Side-chain swaps in an antibody Fv against a PTS EIIA domain

The target is a PTS EIIA type-4 domain-containing protein from Bacillota, possibly one domain of a longer chain. The site is largely helical, mixing hydrophobic and polar side chains, with adjoining loops and an acidic tail.

Target sequence: MKYLLLVSHGGFAEGLKTSLAMFVGEKSERVLAIGLKDGESSTNFGKRFKESLSKFSTDDTFVVLGDIIGGSPLTTVCNLLAESGRADSLILGGMNLPLAINVVLQMDDLPAAKLAEIAITEGRNALKRMELTASDDDDEDEEI

Starting heavy and light variable domains: VH: QITLKESGPTLVKPTQTLTLTCTFSGFSLTEGMLKASWIRQPPGKALEWLASIDFIGDKYYNPSLKSRLTVTKDTSKNQVVLTMTNMDPVDTATYYCARIFLLIMDYWGQGTLVTVSS VL: DIQMTQSPSSLSTSVGDRVTITCRASQDVYKQLAWYQQKPGKAPKLLIYDATKLQSGVASRFSGSGSGTDFTFTISSLQPEDVATYFCQQRLETTLTFGQGTKLEIK

Predicted structure:
């Protein structure tokens, strides 16, 4: 079975999982979250992740979303996944809620390259400045 | 109850600009992962997607018609507006609006027939 | 653009019969395909999404199968209320495209 694994510094991954559940309902059962605690070593974080991973079948696969590419939490998880025979896992960084929603809804149906392309596009497009004044006129003019 | 309703003129002369409004009820256009779409169907022909606008305001157009189309939204009125310029008799069709939510096009309006003739 | 070729264009069968409609995409759309029902004078209604998943509130006699380029829509036992036109639609690309439709009638 394919799972979505959220990885972060601090509680971001757990928070994002709770927000995902509000949109995708029972599909959130396919979502796992792990965060590096304040003051925790990468070694201890890796032990916590390795223990969690041991509860999955060797047939289980993961799509991984991290908060920051190159960050210790994501790097540790990716190394342990590779050691477990999952070096081909799709890994994306800079996660946000729209990106995560797109991944969980489509990860069973799309190959990794297409999933990455769509999820990254949707995640980036969601980062917009919202203006609260006179936007109706500007929004209509700009979008015409 | 979720409903969509198209409104606008049913008869347009060639070269005129068509403006259609879709009014949404039972949900808000500000909901995340939502797109509103316009689709048309000429008599006896296939459905043709025209334009979409998503919850963050990004606009998407059928490339073959892009120069003639504008889609906008007014979230305070819960409405989406399609403008199509330089109408021609071949543009005679039933025009639908539809909602895409969480990637699924799940609700359609009943459509409005627009006839383009001299 | 991804072309959707639907067949047959029309079909006339008896109540209780199995109905099969096919849809072919000009390129791989994976499972990003939907099936719609449109009764005369009414709005289109979503029946099947993601090629095989039944929309909530839709009768279990409707089903979809396939992936890639070849897709099949099936009514296991035709009912009188199923007289309608049926459309496939791909959603892989931003430019959404539809099959031409299959008009289903009862003999």
């Amino acid at each position: 079975m394919k799972y979505l694994l959220l990885v972060s510094h601090g509680g971001f991954a757990e928070g994002l999982k709770t927000s995902l559940a509000m949109f995708v309902g029972e599909k959130s059962e396919r979502v796992l979250a792990i965060g590096l605690k304040d003051g925790e070593s990468s070694t201890n974080f890796g032990k916590r992740f390795k223990e969690s991973l041991s509860k999955f079948s060797t047939d289980d696969t993961f799509v991984v979303l991290g908060d920051i590419i190159g960050g210790s939490p994501l790097t540790t998880v990716c190394n342990l996944l590779a050691e477990s025979g999952r070096a081909d896992s799709l890994i994306l960084g800079g996660m946000n809620l729209p990106l995560a929603i797109n991944v969980v809804l489509q990860m069973d149906d799309l190959p990794a390259a297409k999933l990455a392309e769509i999820a990254i596009t949707e995640g980036r497009n969601a980062l917009k400045r919202m203006e609260l004044t006179a936007s109706d006129d500007d929004d209509e003019d700009e979008e015409i | 109850q979720i409903t969509l309703k198209e409104s606008g003129p049913t008869l347009v002369k060639p070269t005129q600009t068509l403006t259609l409004t879709c009014t949404f009820s039972g949900f808000s256009l500000t909901e995340g992962m939502l797109k509103a779409s316009w689709i048309r169907q000429p008599p006896g022909k296939a459905l043709e997607w025209l334009a979409s606008i998503d919850f963050i305001g990004d606009k998407y157009y059928n490339p073959s018609l892009k120069s003639r189309l504008t889609v906008t939204k007014d979230t305070s009125k819960n409405q989406v507006v399609l403008t199509m310029t330089n109408m021609d008799p071949v543009d005679t069709a039933t025009y639908y609006c539809a909602r895409i939510f969480l990637l699924i096009m799940d609700y359609w309006g009943q459509g409005t027939l627009v006839t383009v003739s001299s | 653009d991804i072309q959707m070729t639907q067949s047959p264009s029309s079909l006339s069968t008896s109540v209780g019969d199995r109905v099969t409609i096919t849809c072919r995409a000009s390129q791989d759309v994976y499972k990003q395909l939907a099936w719609y029902q449109q009764k005369p004078g009414k709005a289109p209604k979503l029946l099947i999404y993601d090629a095989t998943k039944l929309q909530s509130g839709v009768a279990s006699r409707f089903s979809g199968s396939g992936s890639g380029t070849d897709f099949t829509f099936t009514i296991s036992s035709l009912q009188p209320e199923d007289v309608a036109t049926y459309f496939c639609q791909q959603r892989l690309e931003t430019t959404l495209t539809f099959g031409q439709g299959t008009k289903l009638e009862i003999k």

Residues are numbered sequentially along each chain, not by an antibody scheme. Every structure and binding effect here is computed, and none has been measured. The starting design serves as the first lead.

How does heavy L103S affect the favourability of binding? It is predicted to drop sharply. Heavy Leu103, in CDR-H3, rests against target Leu105 and Gln106, whereas the serine candidate cannot be placed reliably on the target. A small polar side chain probably cannot replace leucine's nonpolar cover.

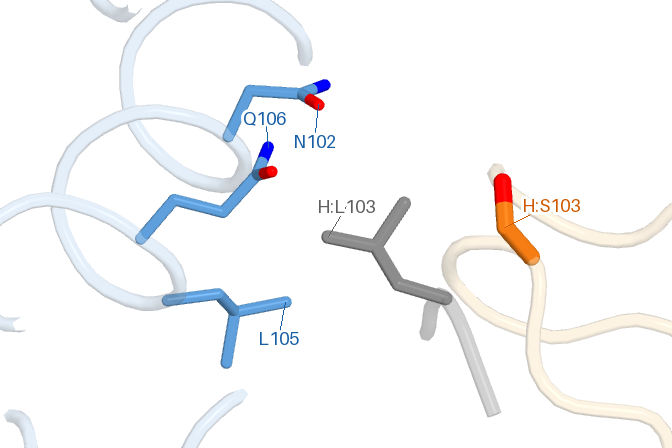
Heavy L103S overlaid on the earlier pose, with the old side chain gray, the new one orange, and target Asn102, Leu105 and Gln106 blue. The close-ups each come from a single predicted structure, whose polar contacts are dashed; the text goes by what most predictions agree on, which may be fewer bonds.

Does heavy K35M retain, exceed or fall short of the current lead's binding? It falls far short in the prediction. Heavy Lys35, in CDR-H1, has no consistent target contact, and the methionine candidate has no dependable placement, so contacts do not explain the loss. The positive charge may matter because target Glu122 lies nearby.

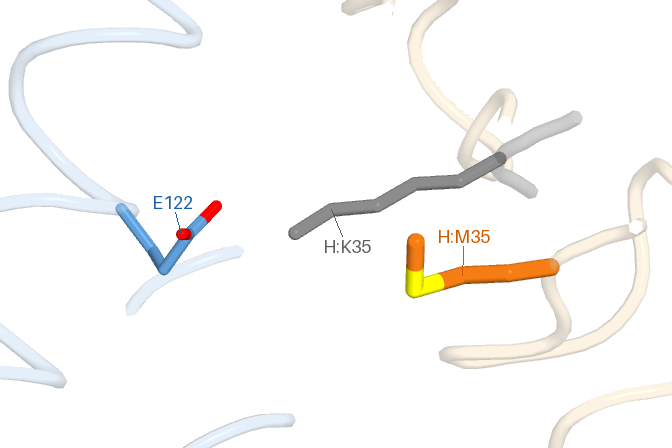
Heavy K35M beside target Glu122.

Will the target be bound less tightly after heavy I56V? No, it is predicted to be bound more tightly, and this candidate becomes the current lead. In CDR-H2, isoleucine touches target Asn125, Ala126 and Lys128. Valine keeps the latter two, while heavy Met33 gains contact with target Pro98. Trimming one carbon may let the neighbouring loops settle closer.

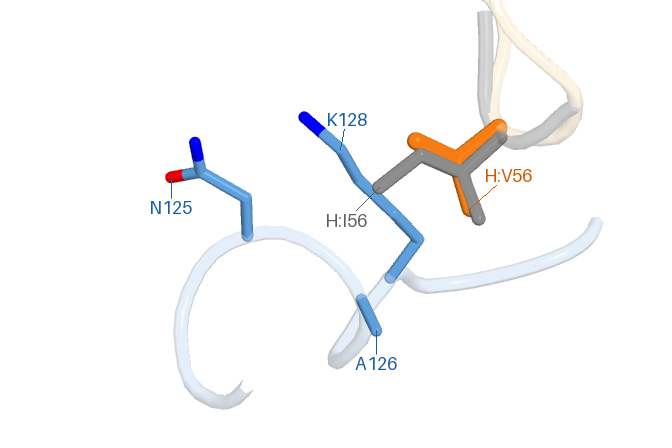
Heavy I56V with target Asn125, Ala126 and Lys128.

What would you expect from heavy D58T together with heavy L103P? Expect much weaker binding. In the lead, heavy Asp58 of CDR-H2 forms a salt bridge with target Lys128, and heavy Leu103 meets target Leu105 and Gln106. No convincing complex emerges after the swaps. Threonine removes a charge and proline may distort CDR-H3, but their effects cannot be separated.

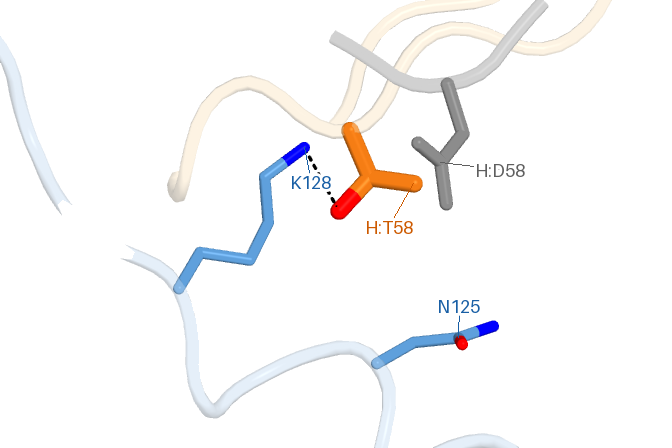
Heavy D58T near target Asn125 and Lys128.

Would light D50T with light L92N make the binder better? Probably not; its predicted binding looks far worse. Light Asp50, in CDR-L2, sits near the similarly charged target Asp109, and light Leu92, in CDR-L3, lies against target Lys114. The candidate's position on the target is uncertain. Any relief of repulsion may be outweighed by lost leucine packing, though neither swap is tested alone.

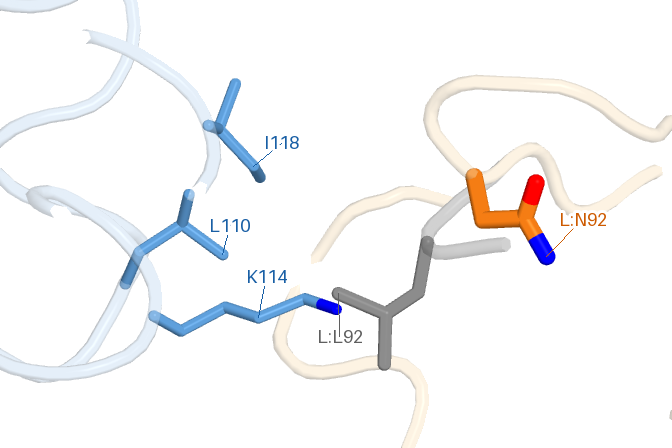
Light L92N with target Leu110, Lys114 and Ile118.

How does binding shift, if at all, with heavy D58N? Computed binding shifts strongly upward, and the swap joins heavy I56V in the current lead. Aspartate's salt bridge to target Lys128 becomes a hydrogen bond, and asparagine adds another to the backbone of target Asn125. An amide can both donate and accept hydrogen bonds, which seems to suit this spot. Shedding a negative charge near the target's acidic tail may also help.

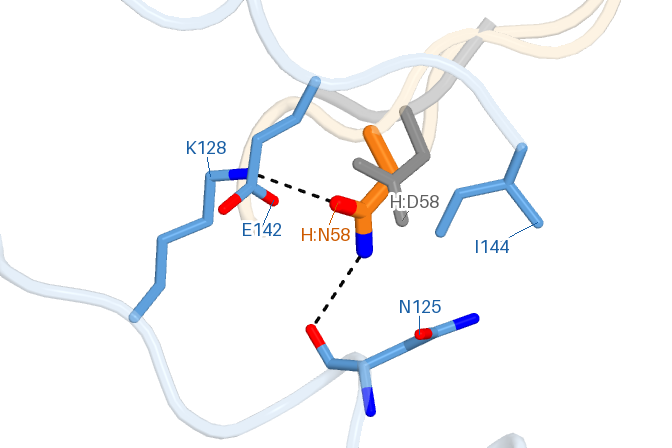
Heavy D58N among target Asn125, Lys128, Glu142 and Ile144.

What does heavy Y60I do to the favourability of binding? It goes down steeply in the prediction. Heavy Tyr60, in CDR-H2, only grazes target Asn125, yet the isoleucine candidate finds no clear binding arrangement. So slight a contact does not explain the result; the ring may help support the loop.

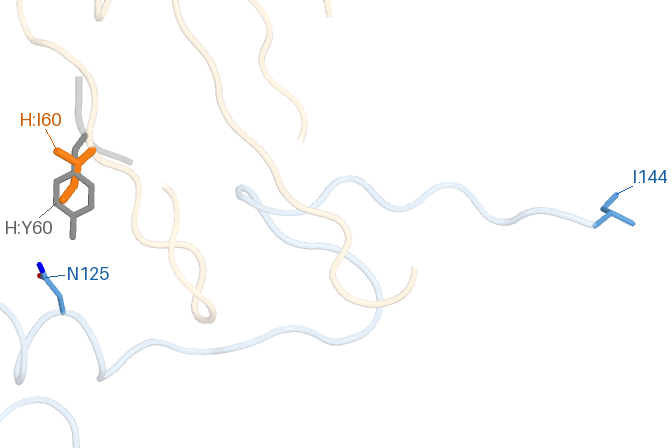
Heavy Y60I near target Asn125 and Ile144.

Does a candidate with heavy N58Y and light Y30L match, beat or trail the current lead? Its modelled binding trails by a wide margin. Heavy Asn58 hydrogen-bonds to target Asn125 and Lys128, while light Tyr30, in CDR-L1, spreads across target Leu110, Pro111 and Lys114. The new contacts cannot be assigned reliably. Losing the compact amide, the broad ring or both could be responsible.

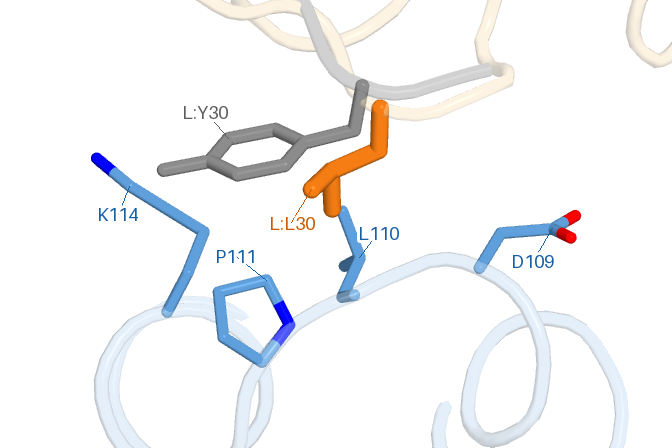
Light Y30L overlaid on the earlier pose, with target Asp109, Leu110, Pro111 and Lys114.

Will the target be held less tightly after heavy K59A and heavy I104A? Yes, far less tightly, as predicted. Heavy Lys59, in CDR-H2, just brushes target Asp137 and Glu140, and heavy Ile104, in CDR-H3, makes no lasting target contact. The double alanine candidate has no trustworthy placement. These contacts explain little, though attraction to the acidic tail or internal loop support may be lost.

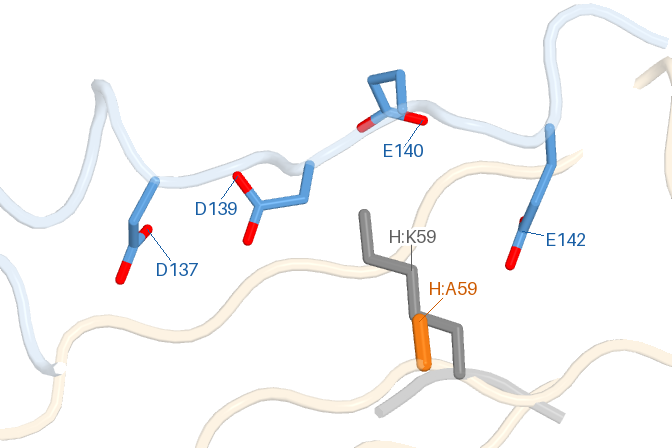
Heavy K59A with target Asp137, Asp139, Glu140 and Glu142.

What should you expect if heavy G57T and heavy L102V are applied? Expect binding to weaken greatly. Heavy Leu102, in CDR-H3, nestles against target Phe23 and Leu105, whereas valine only skims target Ile101 and Leu105. Heavy Gly57, in CDR-H2, has no stable contact; threonine faintly reaches target Asp136 and Glu140, and heavy Lys73 gains contact with that same aspartate. Shorter reach into the hydrophobic patch is a plausible cause, but replacing glycine could also strain its loop.

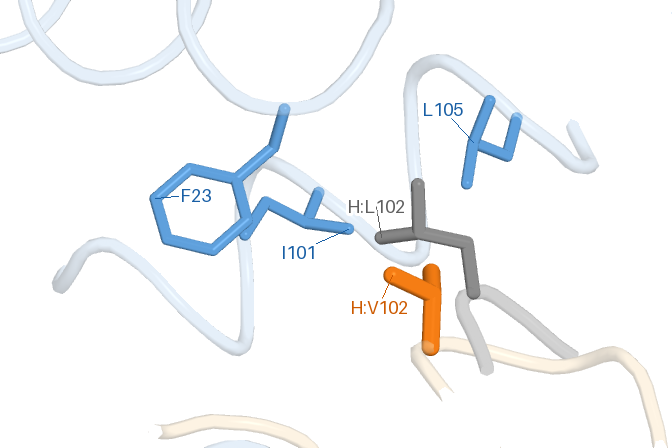
Heavy L102V beside target Phe23, Ile101 and Leu105.

Would light Q32M improve the binder? Probably not; computed binding looks much worse. Light Gln32, in CDR-L1, hydrogen-bonds to target Gln106 and leans on target Leu110. With methionine, the complex is poorly defined. Methionine is similar in length but lacks the amide, suggesting that the hydrogen bond matters.

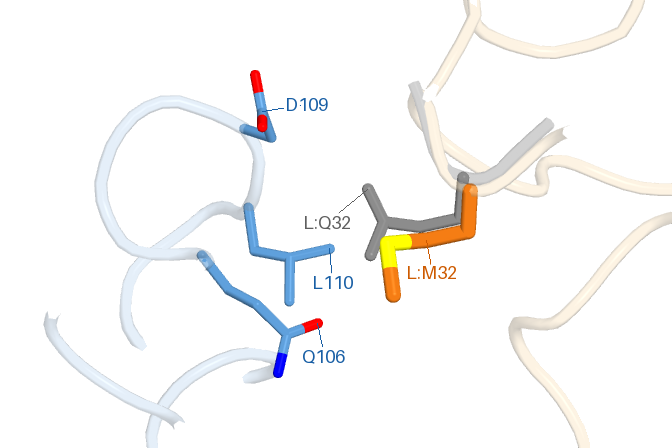
Light Q32M with target Gln106, Asp109 and Leu110.

Which way does binding move, if at all, with light K31P? It is predicted to move far downward. Light Lys31, in CDR-L1, lies against target Asp109, while the proline candidate settles into no reliable orientation. Proline removes a positive charge beside an acid and restricts the backbone, possibly displacing light Tyr30 and Gln32.

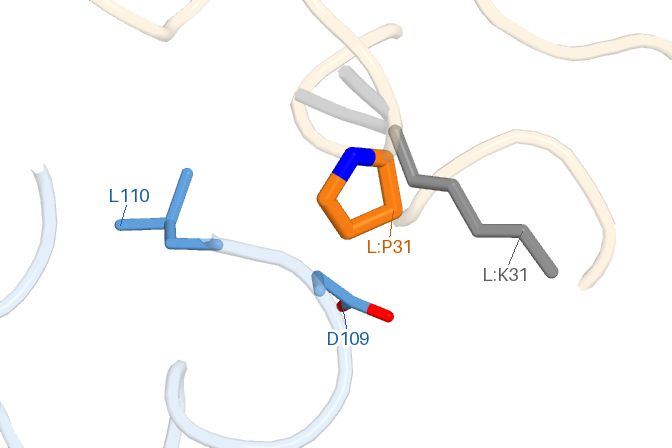
Light K31P overlaid on the earlier pose, near target Asp109 and Leu110.

How is the favourability of binding affected by heavy L103N? It falls greatly in the model. Leucine's contacts with target Leu105 and Gln106 disappear, and asparagine finds no steady partner. Heavy Met33 and Leu102 lose target Phe23, and heavy Val56 loses target Ala126. Heavy Phe101 now meets target Leu105, and light Lys53 forms a salt bridge with target Asp109, but these gains apparently cannot repay the lost packing.

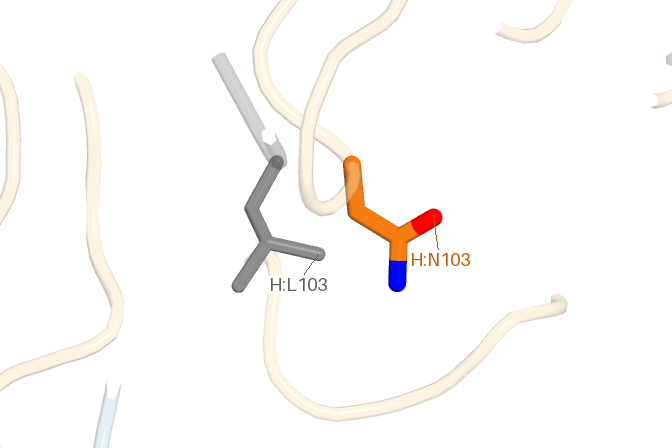
Heavy L103N with the old binder overlaid on the new pose and no target residue near enough to draw.

Does heavy G32A with heavy F55W retain, exceed or fall short of the current lead's binding? It is predicted to exceed it, and both swaps are carried forward. Heavy Gly32, in CDR-H1, scarcely reaches target Phe23, but alanine sits against it. Heavy Phe55, in CDR-H2, only grazes target Pro98 and Ala126, whereas tryptophan presses on both, although heavy Val56 loses target Ala126. Added nonpolar bulk probably fills spare room, but neither swap can take the credit alone.

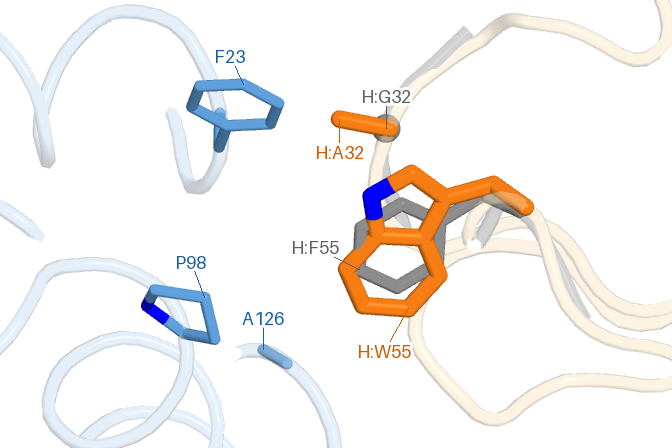
Heavy G32A and F55W with target Phe23, Pro98 and Ala126.

Will the target be bound less tightly when heavy L103N is made in this lead? Yes, much less tightly, according to the prediction, so leucine stays. Asparagine now hydrogen-bonds to target Asn102, but leucine's packing against target Leu105 and Gln106 is gone, as is the hydrogen bond from light Gln32 to target Gln106. Even with a partner, a polar side chain seems a poor substitute here.

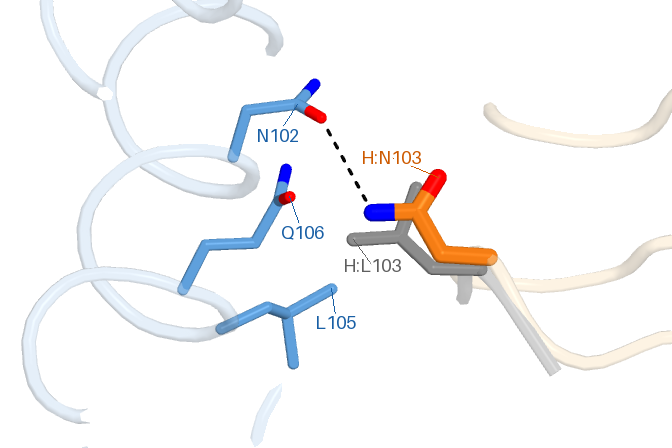
Heavy L103N beside target Asn102, Leu105 and Gln106.

The best design overall carries heavy G32A, F55W, I56V and D58N with an unchanged light chain, and is predicted to bind far better than the start.

Its sequences: VH: QITLKESGPTLVKPTQTLTLTCTFSGFSLTEAMLKASWIRQPPGKALEWLASIDWVGNKYYNPSLKSRLTVTKDTSKNQVVLTMTNMDPVDTATYYCARIFLLIMDYWGQGTLVTVSS VL: DIQMTQSPSSLSTSVGDRVTITCRASQDVYKQLAWYQQKPGKAPKLLIYDATKLQSGVASRFSGSGSGTDFTFTISSLQPEDVATYFCQQRLETTLTFGQGTKLEIK

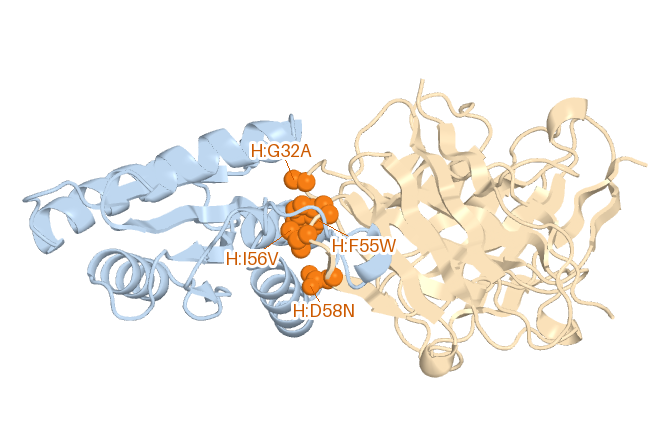
The final complex, with the target pale blue, the binder pale orange and side chains that differ from the start as orange spheres.

The predictions favour nonpolar cover over target Phe23, Pro98, Ile101 and Leu105, supplied by heavy Met33, Leu102 and Leu103 and by heavy Ala32 and Trp55 as a pair. Near target Asn125 and Lys128, they favour a compact valine at heavy 56 and a neutral amide at heavy 58. They also favour keeping heavy Tyr60 and heavy Lys35, the latter forming a salt bridge with target Glu122 in the final model.

On the light chain, they favour Gln32's amide facing target Gln106 and Lys31 beside target Asp109. The packing of light Tyr30 and Leu92 looks worth keeping, although, as with heavy Leu102, the evidence comes from paired swaps. The predictions argue against small polar residues at heavy 103, proline in the contacting loops, and assuming that a residue with little target contact is free to change.